Replacing side chains in a minibinder against an ArsR/SmtB family transcription factor

A tryptophan stands out at one end of this site, offering a broad aromatic face and a ring NH that can donate a hydrogen bond. It belongs to the target, an ArsR/SmtB family transcription factor from Aeromicrobium wangtongii, and the design facing it is a three-helix minibinder of 77 residues. Every structure and binding verdict here comes from a computed prediction, and none is measured.

Target sequence: MSNADQQDPPSPPATPAPGEPLDWVGTFGLLSDPTRMKILLAIHDRPDSAVFELAEATALPTNTVTQALRTLHHAGVVSVRREGRYRRWTLAQEAAHQLLHHISDPPAAAHGQ

Starting binder: PSPEEIRREIEEIAKNFFDVFKIFSGNRVERIASLGEFLERFLKANEDDEKLRILFSKLHKLYKEELERLKREEAAQ

Computed backbone of the complex, before any changes:
Amino acid sequence: MSNADQQDPPSPPATPAPGEPLDWVGTFGLLSDPTRMKILLAIHDRPDSAVFELAEATALPTNTVTQALRTLHHAGVVSVRREGRYRRWTLAQEAAHQLLHHISDPPAAAHGQ
Amino acid sequence: PSPEEIRREIEEIAKNFFDVFKIFSGNRVERIASLGEFLERFLKANEDDEKLRILFSKLHKLYKEELERLKREEAAQ
Repeated sequence: MSNADQQDPPSPPATPAPGEPLDWVGTFGLLSDPTRMKILLAIHDRPDSAVFELAEATALPTNTVTQALRTLHHAGVVSVRREGRYRRWTLAQEAAHQLLHHISDPPAAAHGQ
Repeated sequence: PSPEEIRREIEEIAKNFFDVFKIFSGNRVERIASLGEFLERFLKANEDDEKLRILFSKLHKLYKEELERLKREEAAQ
């Protein structure tokens, strides 16, 4: 186990490194899917949600939400942390927060489906 | 892939994104205009990114056409 190399965590705190090269075209491509957009908006509305909460909020099957989150996580759009036996998801980038804010205010309760 | 194929692929992403954006924004003029301003600022911060410039050029055309269409529909009411 290479635990000694982690004694010095110089990683900047979720640095919003302005001007960092990101695959933004790929990110927009991921946002071009209504299912992924629903999930991202739910995370934006309620950061640190678990999969079952996101499935409930989006009215999507748990497996669908899990697969979408894996895709988004691999692309760096969302991040996950462990909390006990739950995994909690949040947006990984400030620009994603701002973009999702411009897409929609919280939808009316009538379409909670 | 050729440069032309890459451009077409990026422009298709722009079209698909804008279609999804319209669904979730409710086609409101204020929200479409606000997105335009956000994208322009974001582009200025990333103007060395040629692919992003292609994406935003297509998005810019799409949102301007949509604003004009919404204005025509409002005037026809």

That tryptophan is Trp24, and with Val25 and Phe28 it forms a hydrophobic patch on a target helix. Binder Phe42 and Leu52 lie against Trp24, Ile10 and Leu55 against Val25, and Ile13, Leu55, Phe56 and Leu59 around Phe28. Further along, binder helix 1 lays Phe17, Val20, Phe21 and Phe24 across a surface that includes target Leu31, Pro34, Met37 and Ile103. From binder helix 2, Phe38 meets target Gln98, Leu99 and His102, Ser34 hydrogen bonds to that histidine, and Arg31 forms a salt bridge with target Asp105. Each trial is made on the best design so far, called the baseline, and compared with it.

Trial 1 is F42M, and the predicted binding verdict is an improvement. This position on binder helix 2 touches target Trp24 as either phenylalanine or methionine. The difference lies with its binder neighbours: Phe38, Leu55 and Phe56 now reach the tryptophan too, while Ile10 draws back from target Val25. A slimmer, flexible side chain plausibly lets Trp24 settle further between helices 2 and 3 than a rigid ring does. Met42 goes into the baseline.

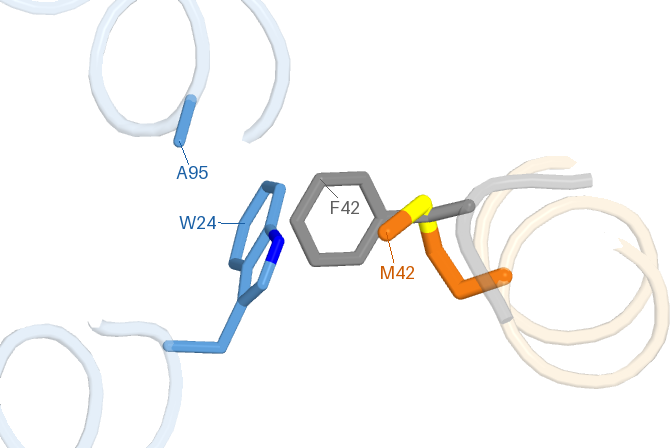
F42M beside target Trp24 and Ala95, with the old side chain in gray, the new one in orange and the target's residues in blue. Dashes in these pictures mark polar contacts in a single prediction; the text counts only contacts that most of the models share.

In trial 2, L59K in binder helix 3 is predicted to strongly disfavor binding. Leu59 rests against target Phe28, whereas the lysine variant cannot be placed reliably on the target. The likely trouble is a charged group arriving among hydrophobic side chains, where it would have to shed water without finding a partner. Leu59 stays.

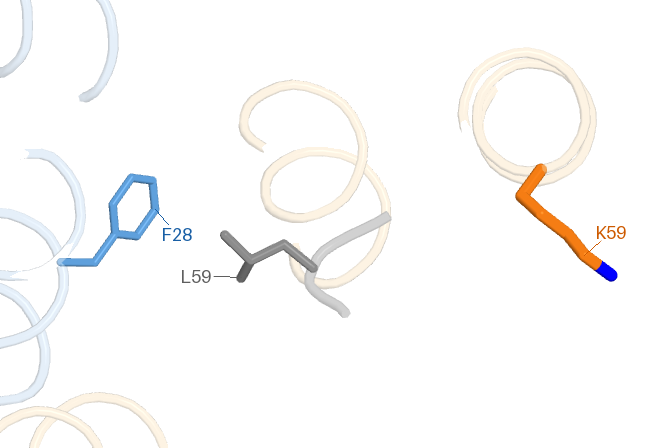
L59K near target Phe28, with the variant overlaid on the baseline's pose.

Trial 3 pairs L35I with L55P, and the prediction flags it as probably far looser than the baseline. Binder Leu35 only grazes target Leu99 and His102, while Leu55 sits against target Trp24, Val25 and Phe28. The variant has no dependable bound arrangement. Proline is the natural suspect, since it removes a well-placed leucine and a backbone hydrogen bond within helix 3, but the trial does not separate the replacements. Neither is kept.

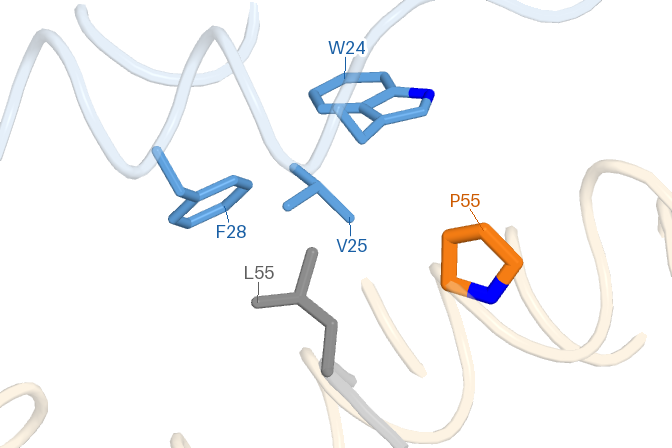
L55P with target Trp24, Val25 and Phe28, superimposed on the baseline's pose.

Trial 4 makes F17R and S34T, after which modelled binding is sharply reduced. Binder Phe17 lies at the centre of the interface, its ring among target Phe28, Leu31, Leu99 and Ile103, and it has a backbone hydrogen bond with target Ser32. Binder Ser34 supplies the hydrogen bond to target His102. The variant's position is too uncertain to assign new contacts. Arginine seems a poor match for so oily a pocket, although the threonine may contribute as well. Both are dropped.

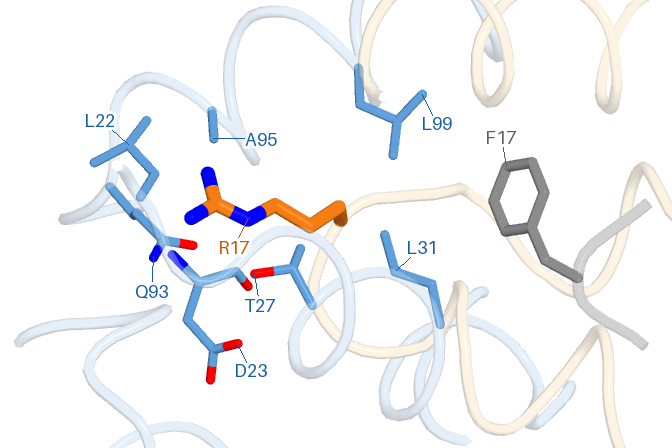
F17R overlaid on the baseline's pose, with target residues including Thr27, Leu31, Ala95 and Leu99.

In the S34T and L35A variant of trial 5, predicted recognition of the target is much poorer than in the baseline. These neighbours on binder helix 2 lie by target His102, the serine bonding to it and the leucine brushing it, and with both replaced no trustworthy complex emerges. Threonine's extra methyl could disturb the hydrogen bond, or alanine could leave a gap in the binder's own packing. S34T has not been tried alone, so the cause stays open and the baseline stands.

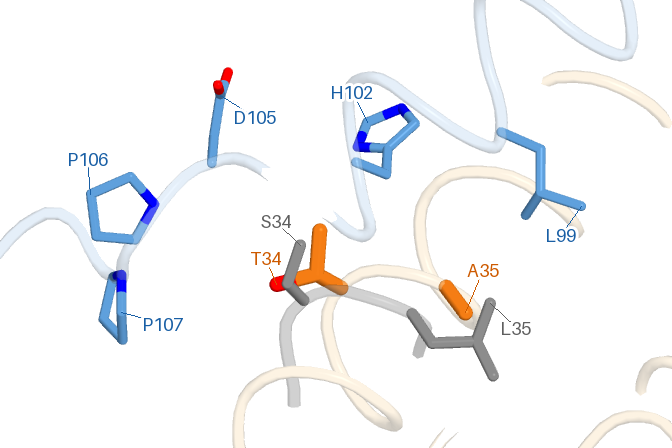
S34T and L35A with target Leu99, His102, Asp105, Pro106 and Pro107.

L55D, applied in trial 6, yields what is expected to be a far looser binder. The leucine's contacts with target Trp24, Val25 and Phe28 give way to a complex too uncertain to interpret. This time the replacement is alone, so position 55 clearly matters to the prediction. A short, charged aspartate is presumably unable to cover that hydrophobic patch and costly to bury against it. Leu55 is retained.

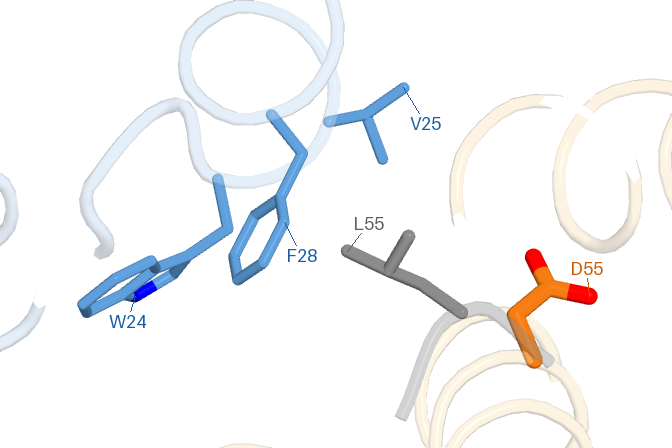
L55D against target Trp24, Val25 and Phe28, with the variant set onto the baseline's pose.

Trial 7 combines S25A and N46Y, and the computed verdict is improved binding. Binder position 25, in helix 1, has no lasting contact with the target as serine or alanine. Asn46 in helix 2 has none either, but tyrosine there reaches target Trp24, lying against it and hydrogen bonding to it. That makes tyrosine the more obvious explanation, though alanine may help by stabilizing its helix, and their shares cannot be separated. Both join Met42 in the baseline.

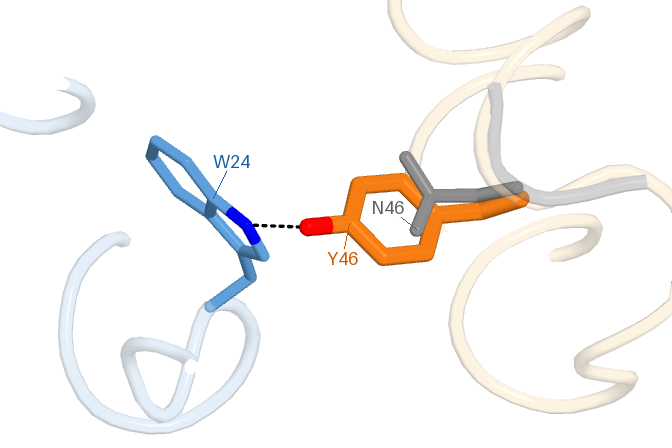
N46Y next to target Trp24.

In trial 8, I10D in binder helix 1 is predicted to disfavor binding. Isoleucine and aspartate both merely skim target Val25, so the local contacts explain little. Further away, binder Phe17 loses a contact it has in the baseline with target Met37. Aspartate is a poor helix former and may unsettle the way helix 1 sits. Ile10 remains.

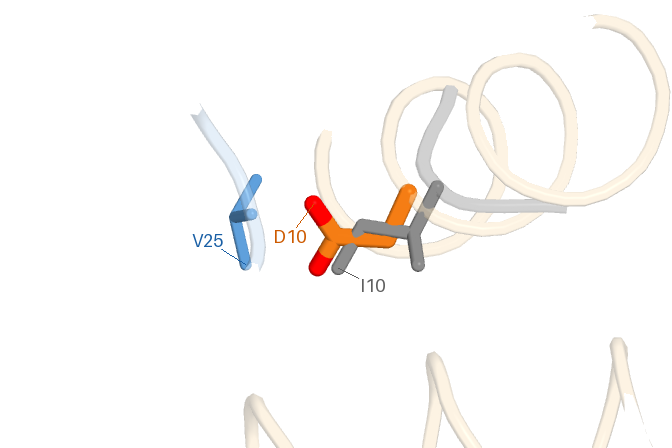
I10D next to target Val25.

Trial 9 brings D49A and K61E, flagged by the prediction as probably much looser than the baseline. Neither binder residue, Asp49 in a loop or Lys61 in helix 3, is in regular contact with the target, yet the variant finds no reliable placement. The contacts do not explain this, though an effect on the binder's own fold is possible. Both replacements are discarded.

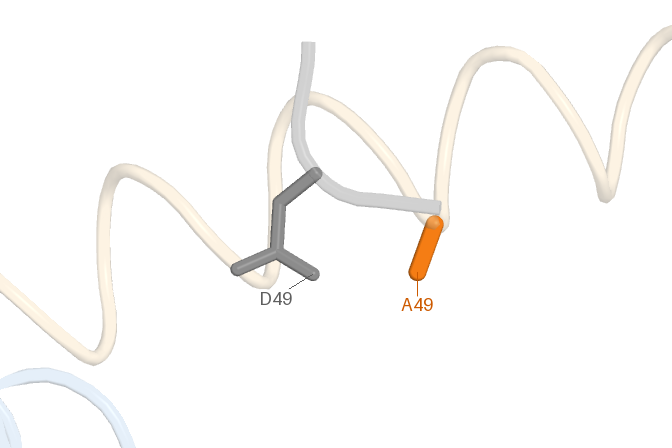
D49A overlaid on the baseline's pose, with no target residue near enough to draw.

After F38W and L52P in trial 10, modelled binding is about unchanged. Tryptophan at binder position 38 keeps the phenylalanine's contacts with target Trp24, Leu99 and His102 and adds Phe28. Proline at 52 still touches Trp24, and binder Arg31 gains a hydrogen bond to the backbone of target Ile103. Position 52 is near the start of helix 3, where proline is generally easier to accommodate. The replacements may each be neutral or may offset one another, and neither is carried forward.

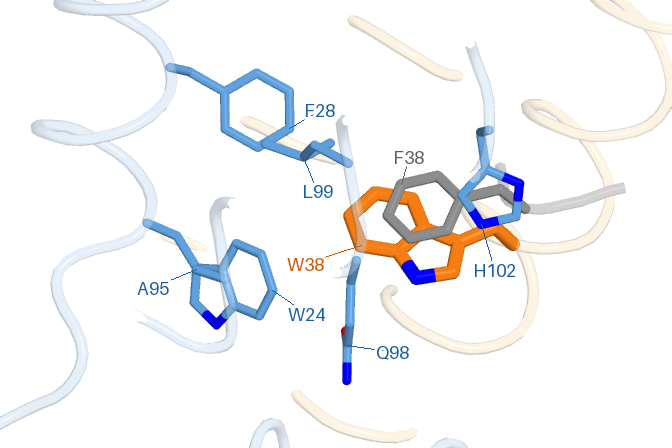
F38W among target Trp24, Phe28, Ala95, Gln98, Leu99 and His102.

In the F21V and Y46R variant of trial 11, recognition of the target is computed to be poorer. Binder Val21 still touches target Ile103, but Arg46 trades the tyrosine's hold on Trp24 for a salt bridge with target Glu20. Binder Phe38 and Leu55 also lose Trp24. New contacts appear elsewhere, from binder Ile23 to target Pro34 and from binder Arg31 to target Pro106 and the Ile103 backbone, without making up the difference. Uncovering the tryptophan is a plausible cost, as is the smaller side chain at 21. The baseline is kept.

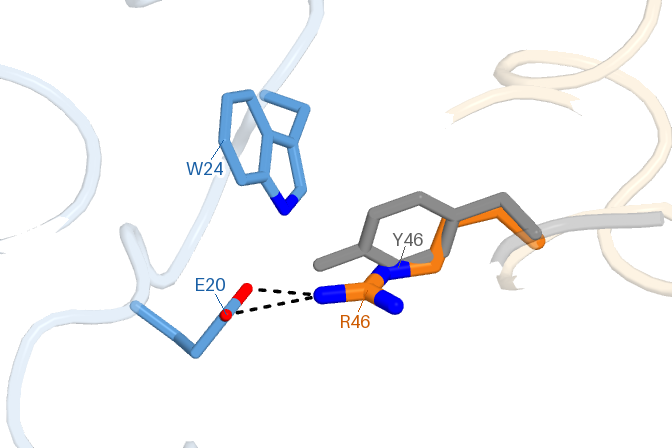
Y46R with target Glu20 and Trp24.

L52F, applied in trial 12, yields a binder predicted to be roughly equivalent to the baseline. Leucine touches target Trp24, and phenylalanine extends that to Asp23 and Val25. The wider footprint brings no clear benefit, which suggests a tolerant position at the rim of the interface. Leu52 stays.

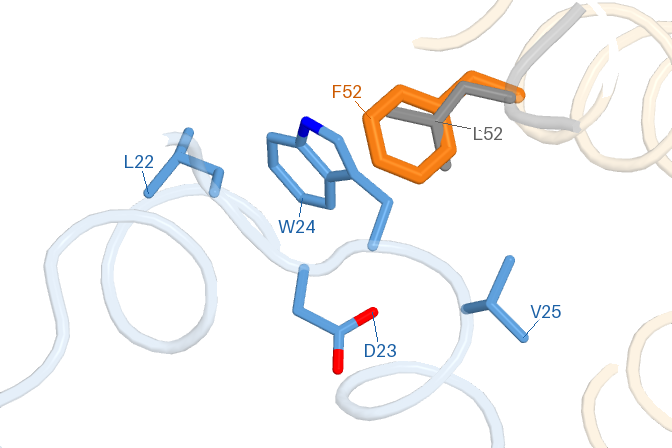
L52F alongside target Leu22, Asp23, Trp24 and Val25.

Trial 13 is F38L, and the predicted verdict is worsened binding. Binder Phe38 spans target Trp24, Leu99 and His102, while leucine holds only His102. The salt bridge from binder Arg31 to target Asp105 also disappears. Given that the variant carrying tryptophan here held level, the position seems to need a large aromatic side chain to bridge the two target helices. Phe38 is retained.

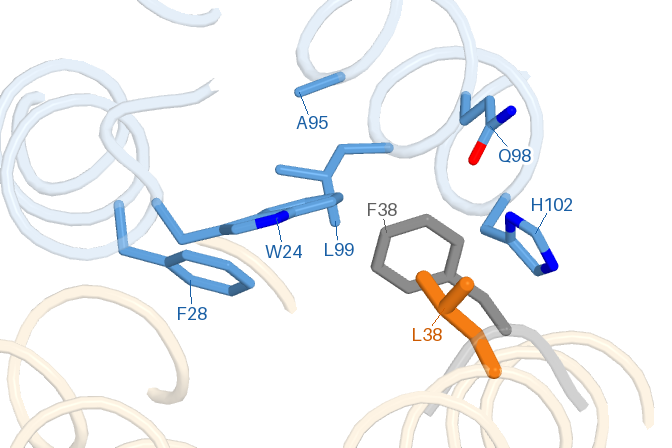
F38L with target residues including Trp24, Phe28, Leu99 and His102.

In trial 14, V20Y in binder helix 1 is expected to disfavor binding heavily. Valine and tyrosine both contact target Ser32, Asp33, Pro34 and Met37, so a change of partners cannot account for the drop. One reasonable guess is that the binder helix passes close to the target here, leaving room for valine but too little for a bulky ring. Val20 remains.

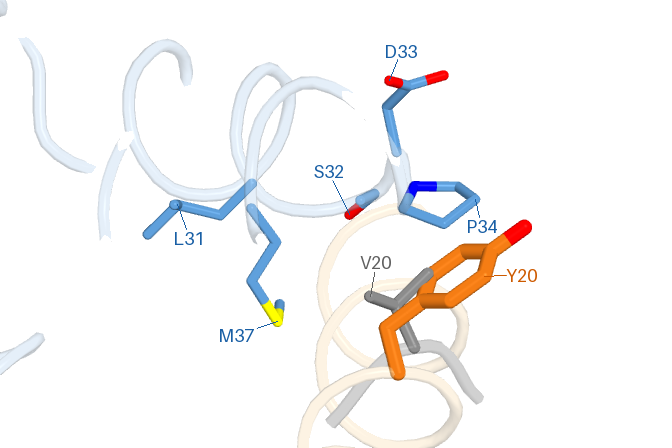
V20Y facing target Leu31, Ser32, Asp33, Pro34 and Met37.

Trial 15, Y46W, is flagged in the prediction as probably looser than the baseline. The new indole lies against target Gly19, Glu20 and Pro21, giving up both the packing and the hydrogen bond that tyrosine has with Trp24. As with arginine, the side chain finds other partners, and they appear to be worth less. Being aromatic is evidently not enough here, and Tyr46 stays.

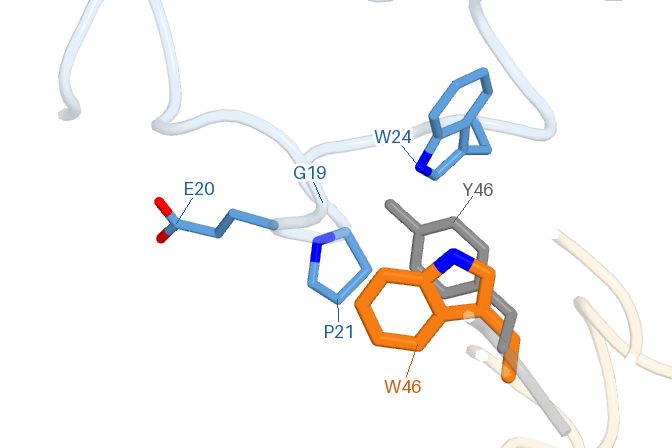
Y46W with target Gly19, Glu20, Pro21 and Trp24.

After Y46V and L59R in trial 16, computed binding is greatly reduced. The replacements remove the binder's tyrosine from target Trp24 and its leucine from target Phe28, and the resulting complex is too uncertain to describe. Valine is probably too short to stand in for tyrosine, while arginine repeats the positive charge that fared so poorly as lysine at 59. Either or both could be responsible, and neither is adopted.

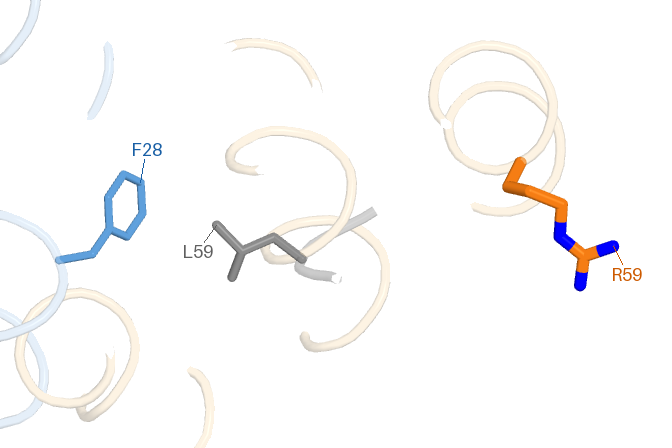
L59R near target Phe28, superimposed on the baseline's pose.

In the F21V variant of trial 17, predicted recognition is poorer than in the baseline. Valine still reaches target Ile103, but presumably covers less of it than the ring does, and binder Arg31 loses its salt bridge with target Asp105. This isolates one half of trial 11 and shows why that loss cannot simply be assigned to Y46R. Phe21 is kept.

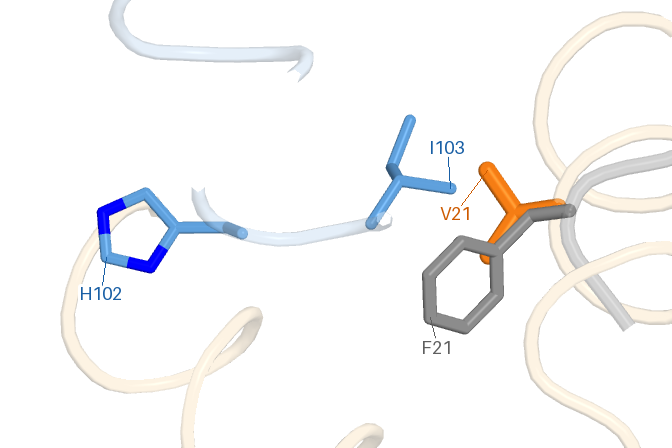
F21V beside target His102 and Ile103.

F17M, applied in trial 18, yields a far looser binder in the prediction. Methionine keeps target Phe28, Leu31, Met37 and Leu99, but loses Ile103 and the backbone hydrogen bond with Ser32. A new hydrogen bond from binder Arg31 to the Ile103 backbone does not compensate. The same exchange helped at position 42, but this pocket seems to need the breadth and rigidity of a ring as well as hydrophobicity. Phe17 stays.

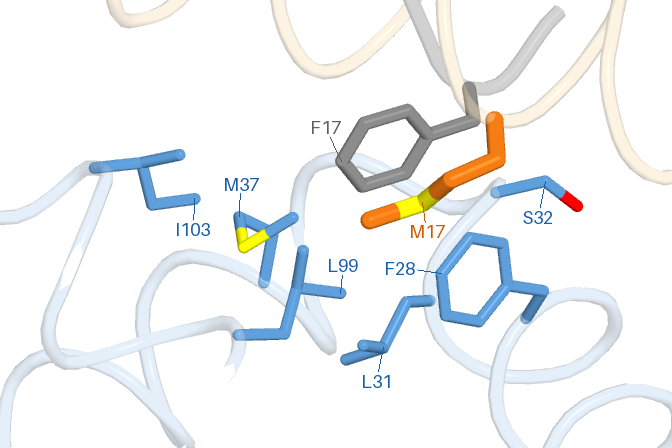
F17M among target Phe28, Leu31, Ser32, Met37, Leu99 and Ile103.

The best design overall is the one from trial 7, carrying S25A, F42M and N46Y. It is predicted to bind better than the starting design, and its interface is modelled with confidence.

Final binder: PSPEEIRREIEEIAKNFFDVFKIFAGNRVERIASLGEFLERMLKAYEDDEKLRILFSKLHKLYKEELERLKREEAAQ

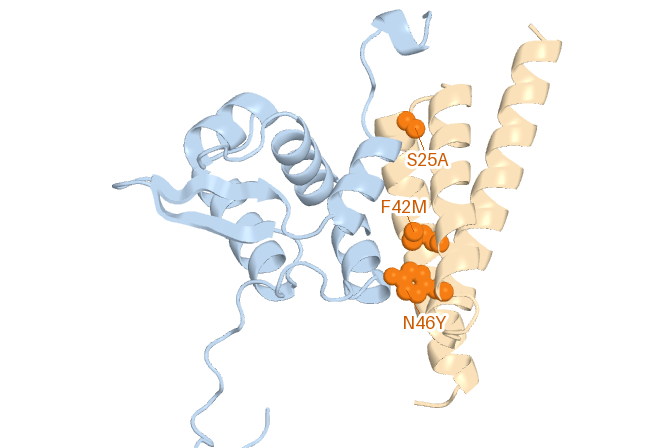
The whole final complex, with the target in pale blue, the binder in pale orange and the side chains that differ from the start as orange spheres.

What the predictions favor against this target is a continuous hydrophobic face that closes around Trp24 and Phe28. On the binder, that means flexible methionine at 42, tyrosine at 46 to both touch and hydrogen bond to the tryptophan, and leucines at 55 and 59. It also means phenylalanine at 17 for the central pocket, phenylalanine at 21 over target Ile103, a large aromatic at 38 and compact valine at 20. Binder Ile13, Phe24 and Phe56 complete the packing, and Arg31 and Ser34 make polar links to target Asp105 and His102, though none of these is tested on its own. Position 52 appears to allow some variety.

The predictions argue against charge at binder positions 10, 55 and 59, a bulky ring at 20, giving up the rings at 17, 21 or 38, and replacements at 46 that leave target Trp24 for the residues preceding it. They favor a close fit to the target's hydrophobic side chains over extra contacts at the rim.